Interviewer: The target is a DUF4476 domain-containing protein from Flavobacteriia, with this sequence: MKKILFVAAMFLAIVVQAQHSPSEDNANETCEMQLNEKLNFMLDGSFANENVLFKEIAKLRPCGLDEFDVNFFGNMDVFNTMLARISKEKKVEQMTFNDLYIEIVKFKKADVYKEIREVTIASERLGETVGNIENWSQDLTLFENLGASQDVINKVYDYLKAHPDNKKTYKEILGLLKKQS

The starting minibinder is: MSLRSFFKSMSPEERREFFREMKEILREDSDKFTIKDFFSAFGIDTDGDDDEFRLLINLFIFLLIFFRRRRRR

Predicted structure:
């Protein structure tokens, strides 16, 4: 509370302040300018798709971002998957930003590219696979790799039981069930 | 009021100063308040369920990570 009010007061005071030296480090100044551009880009919501966001975030590689950072922050589906995994244990809004940072560092140490690849592959395979109760034990792994909740998994299973002649892919079934919620 | 509406009312200079102050707060005090408390200080309801909320979390945690990586170079 006090620190946020302090920020608001400092915001008004600092707008007129000329204390900050622009010549402290030219390389640092360039990267901070690019960061501010990307923060504004994200805020303005001008990215039409994930390829545009990824391209813009990737421009910060020379500023110390590694491939994990670029893939993680340049793709909202990847970021949302990480938040969903963290949220299984704790509401994210009840965490501090430092707590969230710590969880992201743990995730970075895991094989993030393998995990991202598994999510992508599961999504693609669920879009190609007609749902069939006889294949459920095999197909269940794809839902688990997608991070589907047990409620979603149960609803898909119940759909397959009720429709043994089903011609819809799992993605079509998921889309149908999402509209019903 | 959403943070995006708040930012849209700001000049480019005001946004730059705001991000600079946010970097300092996140650098020094990122363990002193919850994400909920942070957004509540700006009058933002954190029901936690819309894309704007998730985007703003991404933005601020990205800012924190970027700053921490810069200190190591």
């Amino acid at each position: 509370m006090k620190k946020i009010l302090f920020v608001a007061a400092m915001f008004l005071a600092i707008v007129v302040q000329a204390q900050h030296s622009p010549s402290e480090d030219n390389a640092n100044e360039t990267c901070e300018m690019q960061l501010n551009e990307k923060l504004n880009f994200m805020l303005d919501g001008s990215f039409a798709n994930e390829n545009v966001l990824f391209k813009e975030i990737a421009k910060l590689r020379p500023c110390g971002l590694d491939e994990f950072d670029v893939n993680f922050f340049g793709n909202m589906d990847v970021f949302n998957t990480m938040l969903a995994r963290i949220s299984k244990e704790k509401k994210v809004e009840q965490m501090t930003f430092n707590d969230l940072y710590i969880e992201i560092v743990k995730f970075k140490k895991a094989d993030v590219y393998k995990e991202i690849r598994e999510v992508t592959i599961a999504s693609e395979r669920l879009g190609e696979t007609v749902g069939n109760i006889e294949n459920w034990s095999q197909d269940l792994t794809l839902f688990e790799n997608l991070g589907a909740s047990q409620d979603v998994i149960n609803k898909v299973y119940d759909y397959l039981k009720a429709h043994p002649d089903n011609k819809k892919t799992y993605k079509e079934i998921l889309g149908l069930l999402k509209k019903q919620s | 009021m959403s943070l995006r509406s708040f930012f849209k009312s700001m000049s480019p200079e005001e946004r730059r100063e705001f991000f600079r102050e946010m970097k300092e707060i996140l650098r020094e005090d990122s363990d002193k308040f919850t994400i909920k408390d942070f957004f509540s200080a700006f009058g933002i309801d954190t029901d936690g369920d819309d894309d704007e909320f998730r985007l703003l979390i991404n933005l601020f945690i990205f800012l924190l990570i970027f700053f921490r990586r810069r200190r190591r170079r």

Designer: The structures and outcomes we discuss are computed predictions that no measurement has verified.

Interviewer: Is binding to the target preserved in the R73M mutant?

Designer: Yes, it's predicted to be essentially preserved. Arg73 is the binder's last residue, and neither it nor methionine makes steady contact with the target, so the charge there seems dispensable. The starting design remains the current lead.

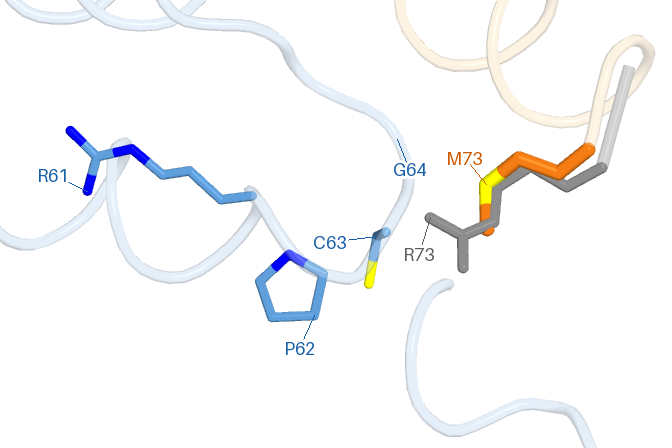
R73M near target Arg61, Pro62, Cys63 and Gly64, with the old side chain gray, the new one orange and target residues blue. Each close-up shows one of several predicted models, with close polar atoms joined by dashes; some don't hold up in repeat predictions, and the text doesn't count them.

Interviewer: Would I35H be a stronger or a weaker candidate?

Designer: Much weaker, the prediction says. Ile35, in the binder's third helix, nestles against the target's stretch from Val92 to Phe97 and forms a backbone hydrogen bond with Met95. Histidine keeps only Glu93 and Phe97, the hydrogen bond goes, and the binder shifts position. A flat, polar ring probably fits badly where a branched hydrocarbon sat. Isoleucine stays.

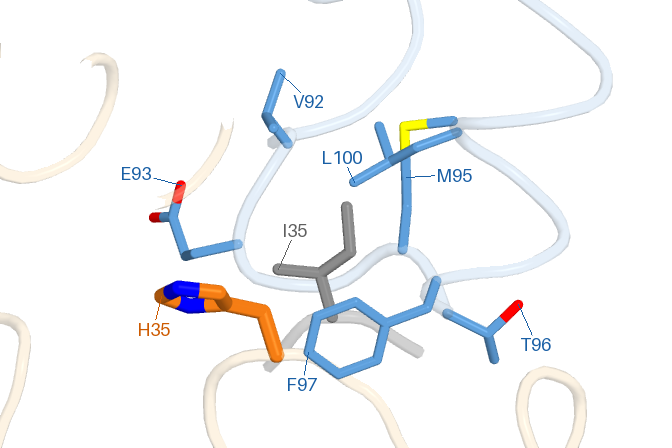
I35H with target Val92, Glu93, Met95, Thr96 and Phe97.

Interviewer: Relative to the current lead, would I61A raise or lower binding?

Designer: Neither; predicted binding is about level. Ile61, in the binder's fourth helix, touches target Phe73, Phe79, Phe97, Leu100, Tyr101 and Ile104, while alanine reaches only Leu100. Losing so much hydrophobic contact would usually be costly, and the contacts don't explain this tolerance. With no gain, the swap isn't kept.

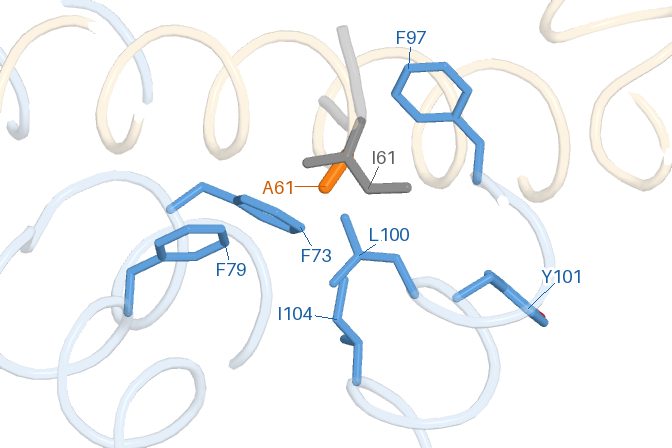
I61A among target Phe73, Phe79, Phe97, Leu100, Tyr101 and Ile104.

Interviewer: How would you characterise the impact of R68Q on the bound state?

Designer: The modelled bound state is essentially unaltered. Binder Arg68, on the fourth helix, hydrogen-bonds to target Asn98 and lies against Tyr101. Glutamine keeps the tyrosine contact but loses the bond, which suggests that bond contributes little. The current lead stands.

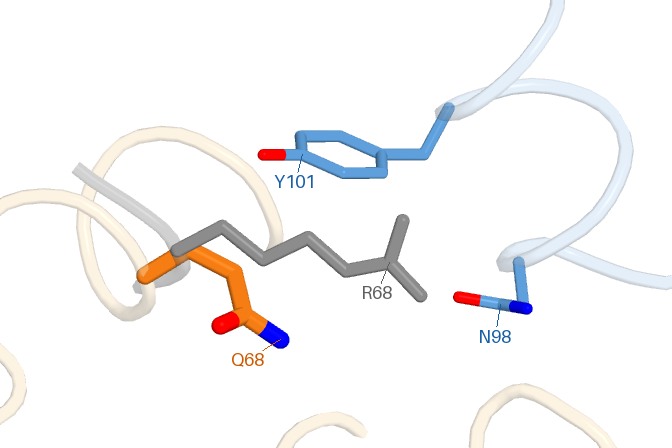
R68Q beside target Asn98 and Tyr101.

Interviewer: Does binding hold up with I25V?

Designer: Yes, it's expected to hold about steady. Ile25, in the binder's second helix, touches target Val7, and the shorter valine meets target Phe6 instead. One hydrophobic contact replaces another, plausibly an even trade, so we keep isoleucine.

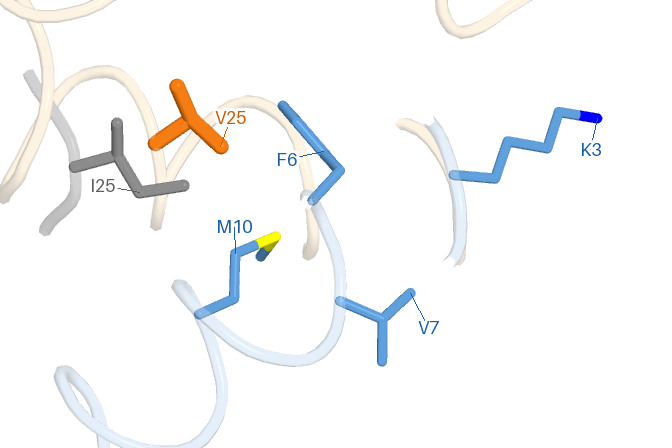
I25V near target Lys3, Phe6, Val7 and Met10.

Interviewer: Is L64K a stronger or a weaker candidate?

Designer: Neither; it's predicted to be equivalent. Leu64, on the binder's fourth helix, rests against target Phe97. Lysine maintains that contact and also reaches Asn98 and Tyr101. Its long hydrocarbon stem can probably stand in for leucine, but the extra reach brings no benefit and the current lead is unchanged.

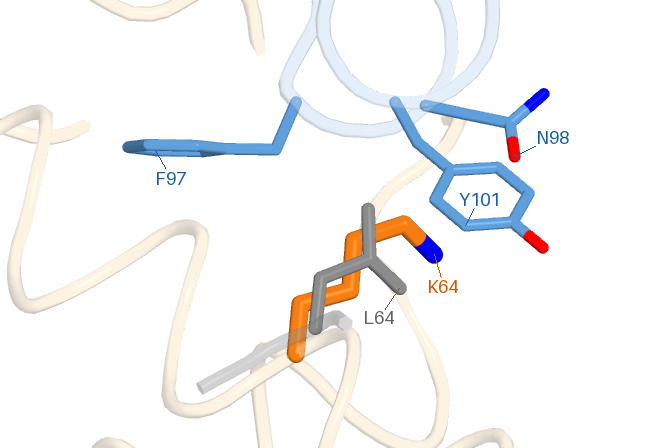
L64K with target Phe97, Asn98 and Tyr101.

Interviewer: Would you expect N58Y to raise or lower binding?

Designer: Raise it, according to the prediction. Asn58, on the binder's fourth helix, is a small polar residue facing hydrophobic target residues Phe73, Met76 and Phe79. Tyrosine keeps them, adds Met42, and hydrogen-bonds to the backbone of Phe73. The ring likely fills the space better while still offering a polar group, though small contact changes elsewhere could also contribute. This mutant becomes the current lead.

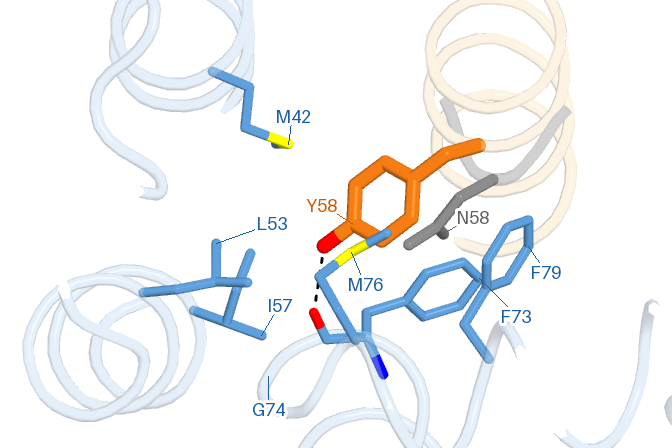
N58Y among target Met42, Phe73, Met76 and Phe79.

Interviewer: What does D37V do to the bound state?

Designer: It leaves the computed stability about the same. In the current lead, Asp37 of the binder's third helix touches target Ile4. Valine might seem a more natural partner for isoleucine, but it makes no steady contact at all. The position looks peripheral, and the swap is set aside.

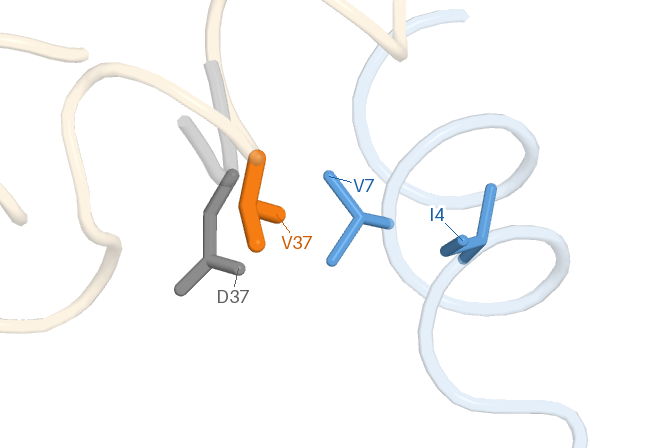
D37V near target Ile4 and Val7.

Interviewer: Is binding preserved in the I65M mutant?

Designer: Yes, essentially preserved in the prediction. Binder Ile65, on the fourth helix, meets target Phe73, Tyr101 and Ile104. Methionine stays with the aromatic rings and loses Ile104. A flexible hydrophobic chain seems to serve about as well as a branched one, so the current lead doesn't change.

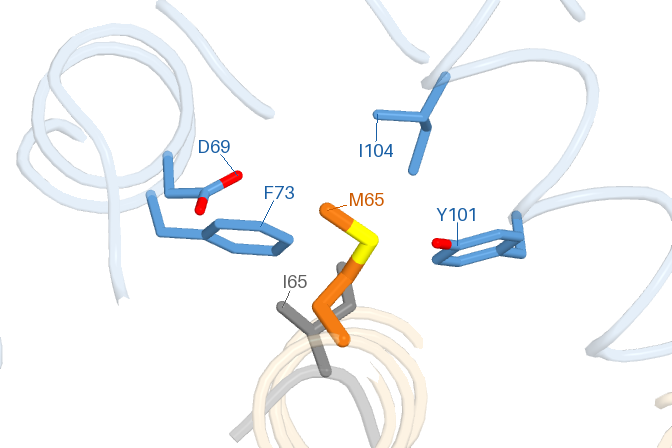
I65M with target Asp69, Phe73, Tyr101 and Ile104.

Interviewer: Would F6L make a stronger or a weaker candidate?

Designer: Neither; its predicted binding is comparable. Phe6, in the binder's first helix, touches target Val15, whereas leucine touches target Phe11. Nearby contacts with that target helix reshuffle too, apparently without net effect. Phenylalanine stays.

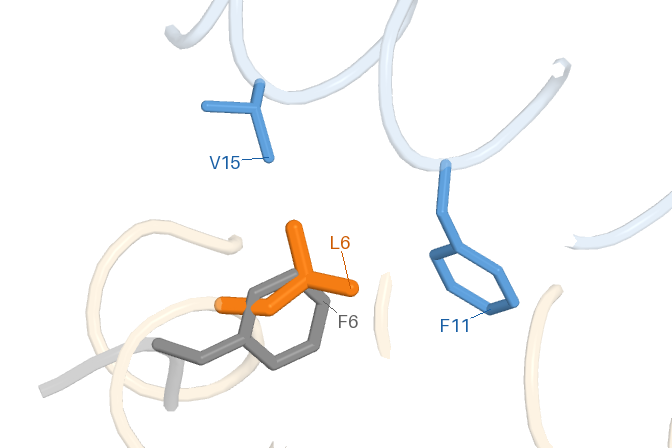
F6L beside target Phe11 and Val15.

Interviewer: Against the current lead, does R15I raise or lower binding?

Designer: It's predicted to lower it. Arg15, in the binder's second helix, hydrogen-bonds to target Asn40 and forms a salt bridge with Asp44. Isoleucine can do neither and only grazes Asn40 and Leu43, and the binder settles differently. Those polar links probably help hold the helix in place, so arginine is retained.

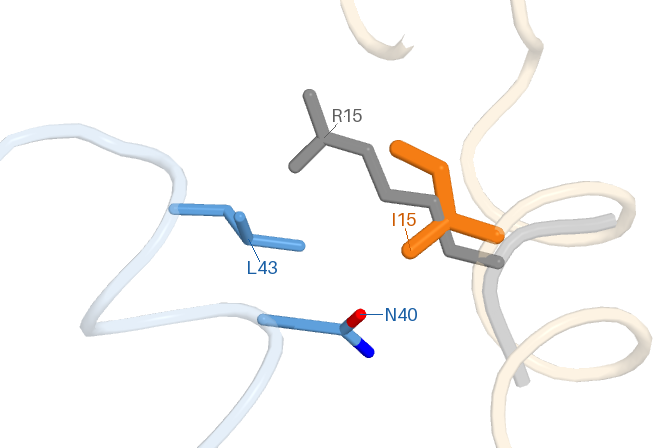
R15I near target Asn40 and Leu43, with the old binder laid onto the new pose.

Interviewer: How does F19K affect the bound state?

Designer: The modelled bound state is destabilised. Phe19, a turn further along the binder's second helix, lies against target Leu39 and Leu43. Lysine still touches both and gains a hydrogen bond to Asn40, but the binder moves and its Arg15 loses its own bond to Asn40. A slender, charged chain is probably a poor substitute for a ring over those leucines. We don't carry it forward.

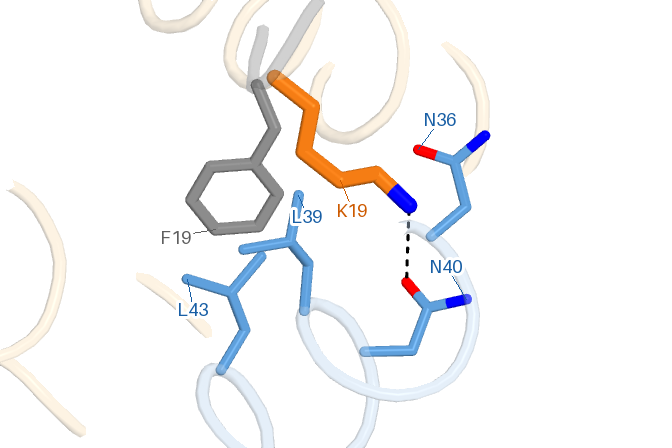
F19K with target Asn36, Leu39, Asn40 and Leu43, with the old binder laid onto the new pose.

Interviewer: Does binding survive F6P?

Designer: Yes, it's predicted to be largely unaffected. Proline gives up binder Phe6's contact with target Val15 and finds no steady partner, while binder Leu3 picks up target Leu43. Proline often disrupts helices, but taken with the leucine result, this suggests the interface depends little on position 6. The current lead stays.

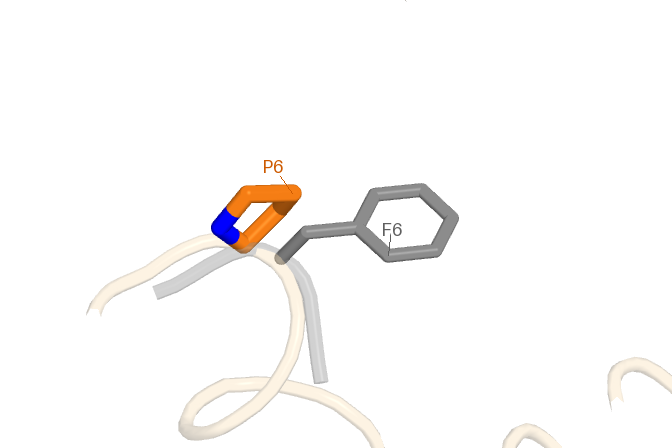
F6P with the old binder laid onto the new pose, and no target residue close enough to be drawn.

Interviewer: Stronger or weaker with E17V?

Designer: Neither; the two are expected to bind similarly. Glu17, in the binder's second helix, only brushes target Ile14 and Pro22. Valine makes fuller contact with Ile14 and meets target Gln17, but added contact at this apparent edge of the interface earns nothing. The swap isn't adopted.

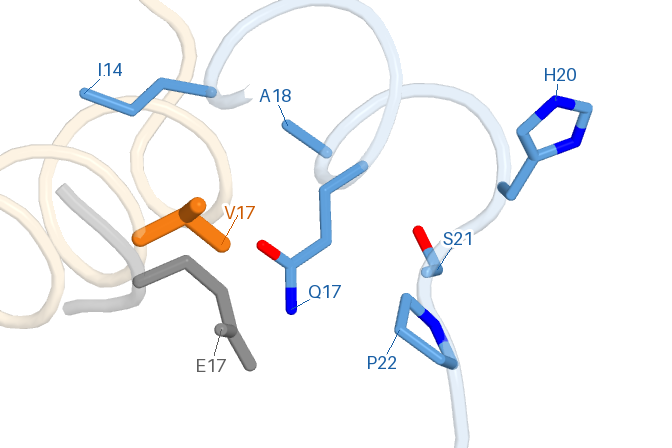
E17V near target Ile14, Gln17 and Pro22.

Interviewer: Would I65Y raise or lower binding relative to the current lead?

Designer: Raise it, by the prediction. Tyrosine preserves binder Ile65's contacts with target Phe73, Tyr101 and Ile104, and extends to Asp69, with which it forms a hydrogen bond. Methionine offered no such bond and no gain, so the likely advantage is a ring that suits the hydrophobic neighbours while placing a hydroxyl by the aspartate. This becomes the current lead, carrying N58Y/I65Y.

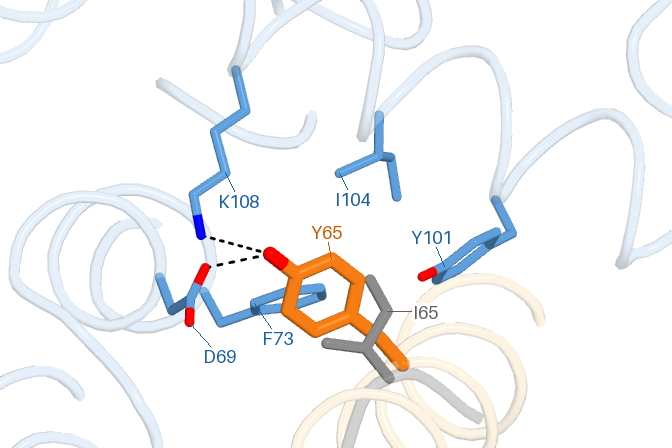
I65Y with target Asp69, Phe73, Tyr101 and Ile104.

Interviewer: What is the impact of F62Y on the bound state?

Designer: It's predicted to be destabilised. Phe62, on the binder's fourth helix, sits among target Leu35, Ile57, Leu60, Leu65 and Phe73. Tyrosine hydrogen-bonds to the backbone of Leu35 and meets Leu39 and Met42, but loses Ile57, Leu60 and Leu65. Binder Phe66 also loses target Cys31 and Leu60. Accommodating the hydroxyl seems to pull the ring from its hydrophobic pocket, at a cost the new bond doesn't repay. Phenylalanine is kept.

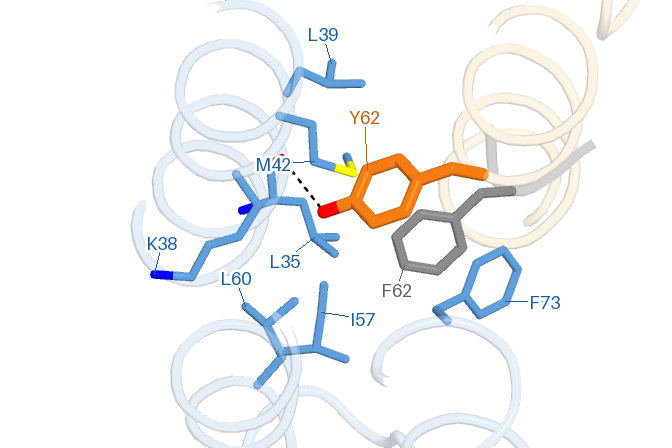
F62Y among target Leu35, Leu39, Met42, Ile57, Leu60 and Phe73.

Interviewer: Is binding preserved with F19K, now that the current lead has Tyr65?

Designer: No, predicted binding is greatly reduced. As before, lysine touches target Leu39 and Leu43, as phenylalanine did, and hydrogen-bonds to Asn40. This time binder Arg15 loses contact with Asn40, and binder Leu59 with Leu43. The contacts don't explain why the penalty is larger, but both backgrounds suggest that a charge suits this leucine patch poorly. The swap is rejected.

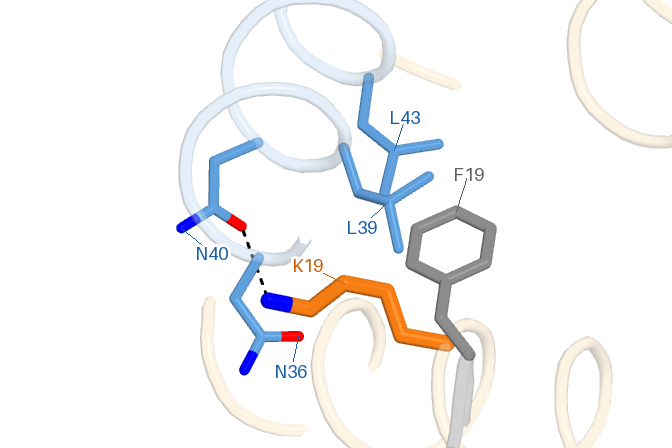
F19K beside target Asn36, Leu39, Asn40 and Leu43.

Interviewer: Which design comes out best overall?

Designer: The N58Y/I65Y mutant, with a confidently modelled interface and much better predicted binding than the start. Its sequence is: MSLRSFFKSMSPEERREFFREMKEILREDSDKFTIKDFFSAFGIDTDGDDDEFRLLIYLFIFLLYFFRRRRRR

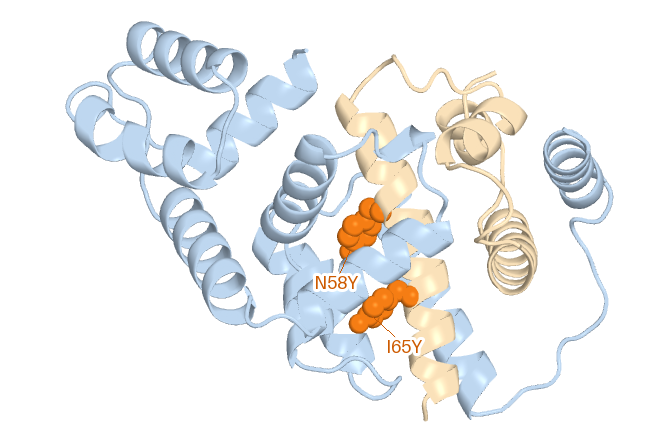
The whole final complex, with the target pale blue, the binder pale orange and the side chains that differ from the start as orange spheres.

Interviewer: So what does this target want from a binder?

Designer: The predictions favor a hydrophobic interface with well-placed polar links. On the binder's fourth helix, they favor tyrosine at 58, reaching target Met42 and the Phe73 backbone, tyrosine at 65, reaching Asp69, and phenylalanine at 62 in the pocket around Leu35, Ile57 and Leu60. Elsewhere they favor binder Ile35 against the target's Val92 to Phe97 stretch, Phe19 over Leu39 and Leu43, and Arg15 paired with Asp44.

Binder positions 6, 17, 25, 37, 61, 64, 68 and 73 tolerate the swaps tried without predicted gain. The things to avoid are histidine at 35, lysine at 19, a hydroxyl on the ring at 62, and trading Arg15 for a hydrophobic residue. In these predictions, a new hydrogen bond accompanies a gain only where the side chain also keeps its hydrophobic fit.